Fitting a nanobody to citrate lyase holo-[acyl-carrier protein] synthase

A protein surface that mixes charged and nonpolar side chains poses a problem of exchange: a binder that displaces water must replace the polar interactions it removes while also matching the surface in shape. Here that surface belongs to citrate lyase holo-[acyl-carrier protein] synthase from Sulfurospirillum. All structures and effects on binding below come from computational prediction, and none is measured.

Target sequence: MKSNSWLNEVLENREARVEKQTTLRKKYNLPVLSLTINIPGEIKKTPEALVVFEAALSCIEGLGINIAEKILTCKKTGYEALFCLHVQASQLKKLTCKIEESHPLGRLMDIDVIDEQGHILSRKSPRKCFVCEENAKVCARARKHSLSELSSYIKQKIDDYQASL

Starting nanobody: QVQLQESGGGLVQAGGSLRLSCAASGSIDSGLDMGWYRQAPGKEREFVATIDYSGSAIYADSVKGRFTISRDNAKNTVYLQMNSLKPEDTAVYYCAVEPSGTWWYDELSVYWGQGTQVTVSS

Numbering is sequential along each chain and follows no antibody convention. Each step makes replacements in the incumbent, the best design so far, and is judged against it. Initially, the nanobody's D33, E98 and E44 pair with target K137, R141 and R143, respectively, while its third binding loop, CDR3, supplies aromatic packing.

1. D29K, in CDR1, is predicted to be deleterious. The aspartate only grazes target V18, whereas the lysine rests against target E15 without forming a salt bridge. Binder W104 also loses its hydrogen bond to the backbone of target N38. Proximity to an opposite charge evidently does not guarantee a useful pair.

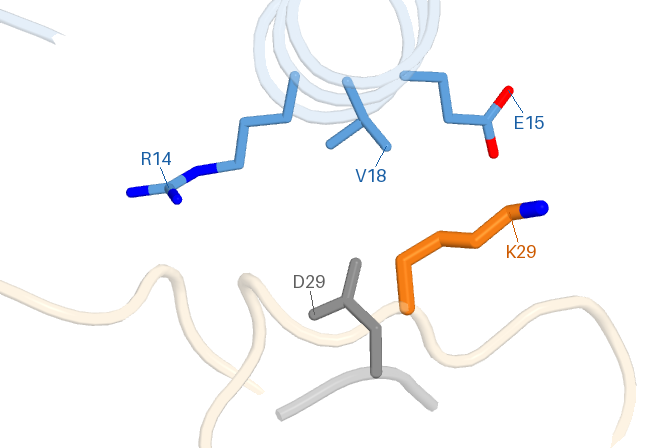
D29K near target R14, E15 and V18, with the old side chain gray, the new one orange and target residues blue. Only one of the repeated predictions is pictured each time, with dashes for its possible hydrogen bonds; only those that persist from model to model count as bonds in the text.

2. Together, E98D and L108A in CDR3 are predicted to be neutral. The shorter acid keeps the salt bridge to target R141 but no longer packs against it, and the alanine gives up packing on target M1. New contacts elsewhere, including binder P99 against target V10, may compensate. The incumbent stays.

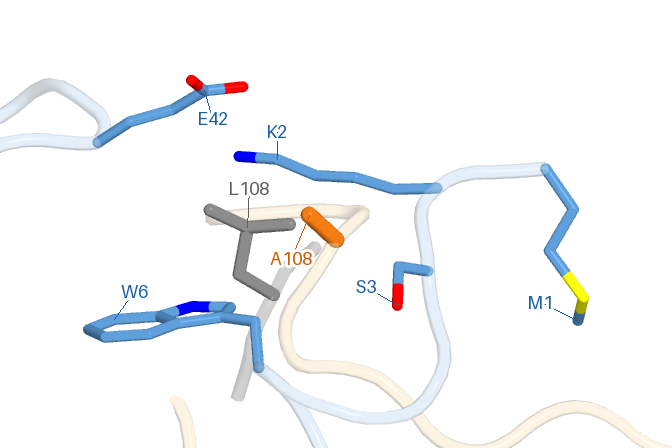
L108A near target M1, K2 and W6.

3. The CDR3 replacement S100D is also predicted to be neutral. Aspartate turns a marginal contact with target K137 into a salt bridge. That lysine already pairs with binder D33, so a second acid may add little, and the replacement is not kept.

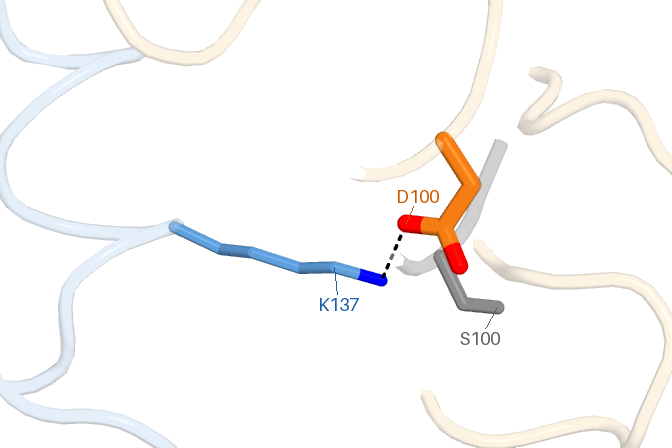
S100D beside target K137.

4. L108Y is predicted to diminish binding. Leucine packs on target M1, and tyrosine extends the contact to target K2 and E42. The added contacts do not explain the loss, though a bulky ring may fit poorly beside the target's N-terminus.

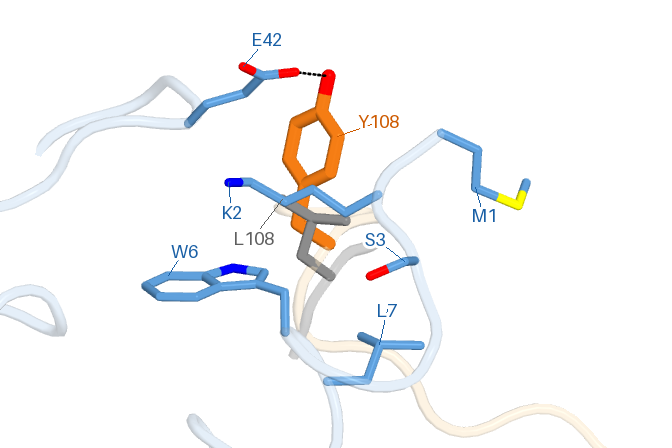
L108Y among target M1, K2 and E42.

5. The CDR3 pair T102I and W103Y is predicted to boost binding. Residue 102 keeps its backbone hydrogen bond to target R141. Tyrosine retains the tryptophan's contacts with target N38 and A136, but trades target R107 and L108 for R127, F130 and K137. The smaller ring may sit better here, although neither replacement can be credited alone. Both enter the incumbent.

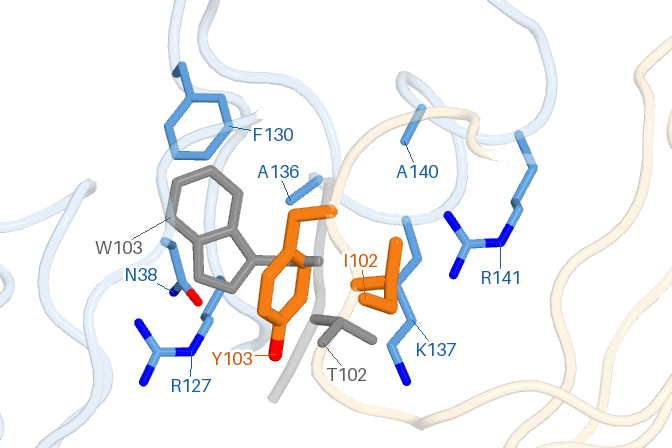
W103Y and T102I near target N38, R127, F130, K137 and R141.

6. Combining Y105H and Y111F in CDR3 is predicted to be neutral. Histidine still packs on target R143 and adds a hydrogen bond to it. Phenylalanine preserves packing on target L7 and L11 but, lacking a hydroxyl, loses the hydrogen bond to target N8. The effects may be small or may cancel, and neither replacement is retained.

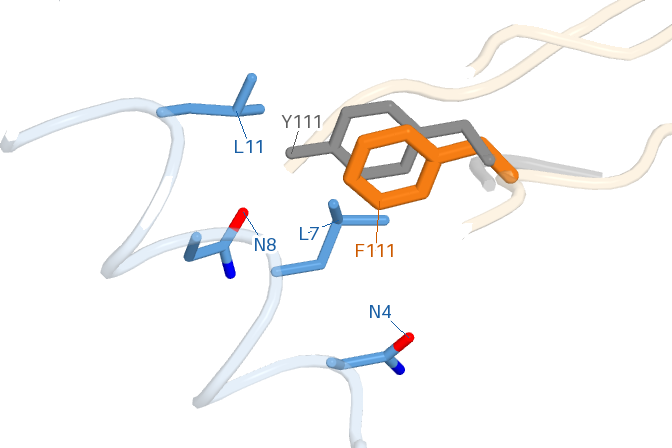
Y111F against target L7, N8 and L11.

7. S109L, in CDR3, is predicted to be beneficial and joins the incumbent. Serine lies at the edge of target W6 and L7, and leucine also reaches V10, though all these contacts are faint. They explain little by themselves, but leucine plausibly suits this nonpolar helix face.

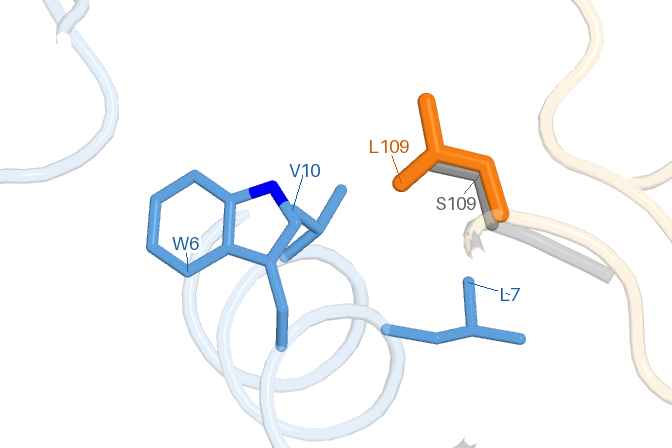
S109L near target W6, L7 and V10.

8. G101R, in CDR3, is predicted to boost binding. Glycine scarcely meets the target, whereas arginine packs on target D110 and forms salt bridges with D110 and D112. Engaging these strand acids appears to outweigh both the like charge of nearby target R127 and the loss of binder I102's backbone hydrogen bond. Binder D33 also gains a salt bridge to target R141. This design becomes the incumbent.

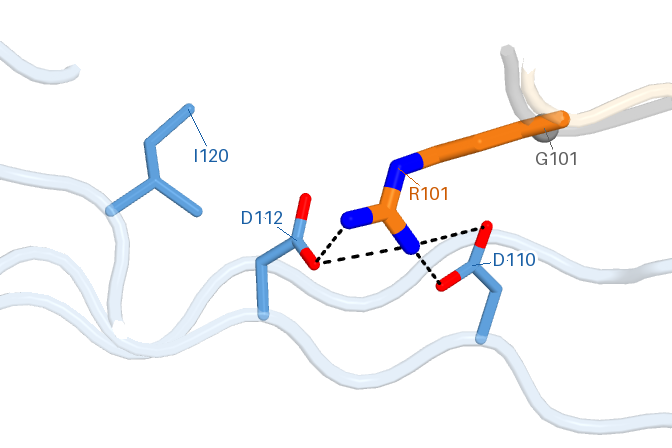
G101R beside target D110 and D112.

9. In CDR1, L32E is predicted to be strongly deleterious. Glutamate remains against target L11 and gains a salt bridge with target R14. The likely cost is stripping water from a carboxylate on a nonpolar patch that leucine covers naturally.

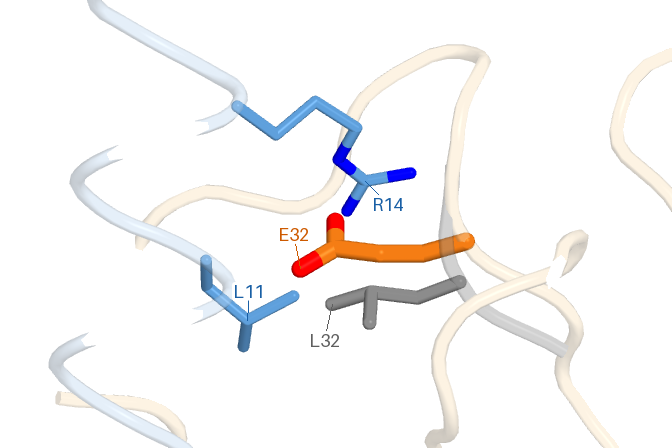
L32E beside target L11 and R14.

10. S100E with Y111E is predicted to diminish binding. Residue 100 exchanges a hydrogen bond with target K137 for a salt bridge with target R14. Residue 111 loses its packing on target N4, L7 and L11 and its hydrogen bond to N8, making only a hydrogen bond to N4. Since phenylalanine was tolerated in step 6, losing the ring is a plausible cause, but it is not isolated.

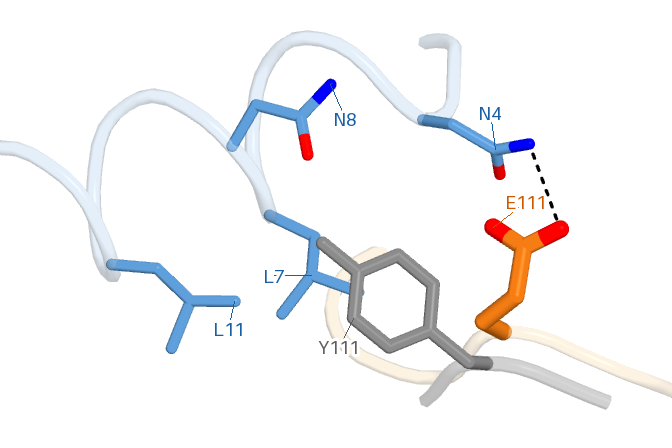
Y111E near target N4, L7, N8 and L11.

11. S100N and E107V, both in CDR3, are predicted to diminish binding sharply. Asparagine preserves the hydrogen bond to target K137, but valine abandons the salt bridge with target R143 and lies against target E42. The nanobody shifts, and its D33 and T50 lose their hold on target R141. The missing acid may have helped fix its orientation.

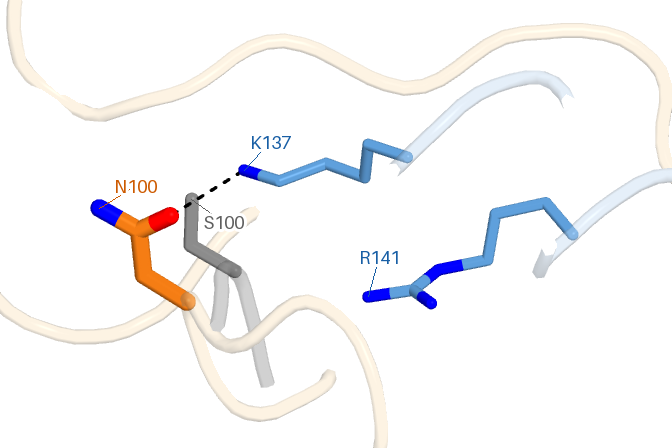
S100N near target K137 and R141.

12. A strongly deleterious effect is predicted for Y103R with E107T. Arginine loses the tyrosine's packing on target F130 and K137 and brings positive charge close to target R127, despite a new hydrogen bond to the backbone of target R107. Threonine makes no lasting contact, so the salt bridge from residue 107 to target R143 disappears again. Either replacement could be responsible.

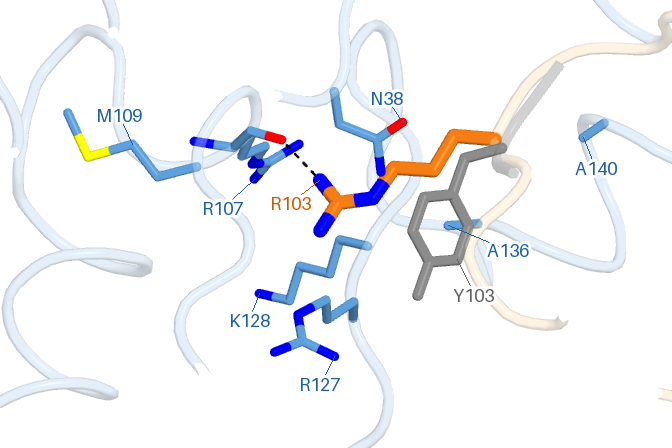
Y103R among target N38, R107, R127 and A136.

13. S30E in CDR1 and D52S in CDR2 are jointly predicted to be deleterious. Residue 30 only brushes target R14 before and after, and residue 52 loses a faint contact with target K137. These small changes explain little, but binder F47 also separates from target A142, and binder T50 from target R141.

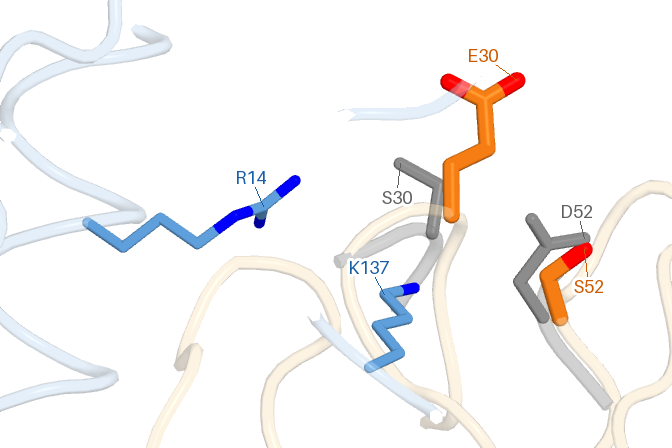
S30E and D52S near target R14 and K137.

14. R101G combined with Y103L is predicted to diminish binding greatly. Reverting to glycine removes the salt bridges to target D110 and D112, while leucine merely skims target N38 and A140 in place of the tyrosine's broad packing. Step 8 suggests that losing arginine accounts for at least part of the decline.

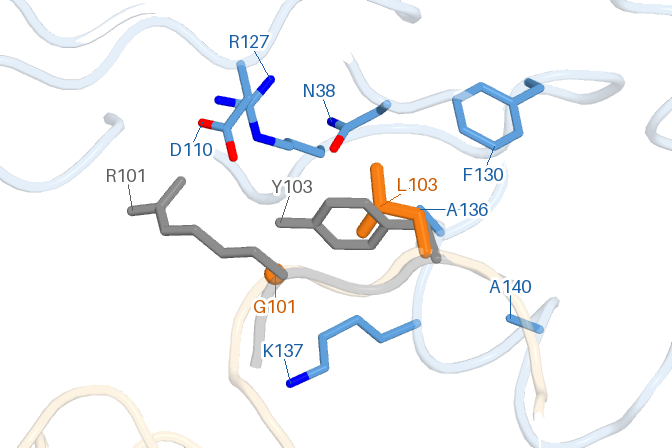
Y103L and R101G near target N38, D110, F130 and A140.

15. L109I is predicted to be strongly deleterious. In the incumbent, leucine now packs on target L7, and isoleucine touches K2 and W6 as well. Yet binder F47 loses target A142, and binder T50 loses target R141. Branching nearer the backbone may alter the loop's shape, so an equally nonpolar isomer need not be an equivalent one.

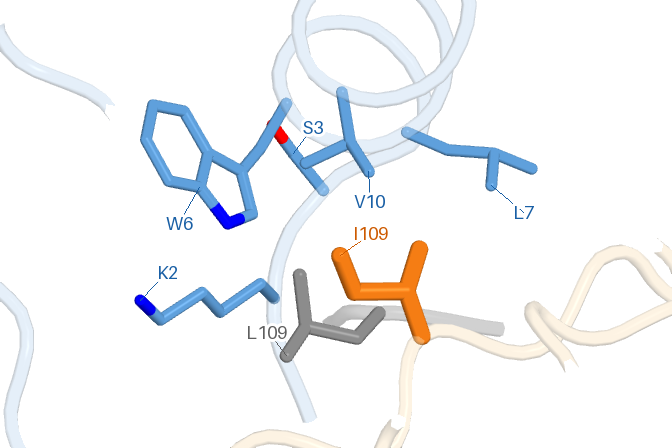
L109I against target K2, W6 and L7.

The best design overall is that of step 8, carrying G101R, T102I, W103Y and S109L. It is predicted to bind far better than the starting nanobody, and its interface is modelled with confidence.

Final nanobody: QVQLQESGGGLVQAGGSLRLSCAASGSIDSGLDMGWYRQAPGKEREFVATIDYSGSAIYADSVKGRFTISRDNAKNTVYLQMNSLKPEDTAVYYCAVEPSRIYWYDELLVYWGQGTQVTVSS

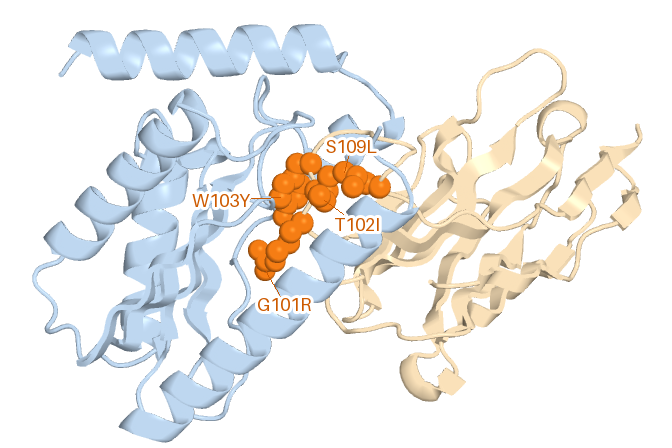
The final complex, with the target pale blue, the nanobody pale orange and the side chains that differ from the start as orange spheres.

For this target, the predictions favor matching each patch separately. Target K137, R141 and R143 are met by acids at binder positions 33, 44, 98 and 107, supported by F47 and T50, while target D110 and D112 favor arginine at 101. The surface around target N38 and F130 suits aromatic rings, with tyrosine at binder 103, accompanied by I102, and tryptophan at 104. The helix bearing target L7 and L11 favors leucines at binder 32 and 109 and an aromatic ring at 111.

The predictions argue against acids on that nonpolar face, lysine at binder 29, tyrosine at 108 and isoleucine at 109. Replacing Y103 or E107 also looks risky, although each was changed only in combination. An extra salt bridge or a broader contact is not in itself a predicted gain, particularly when the nanobody's hold on target R141 loosens.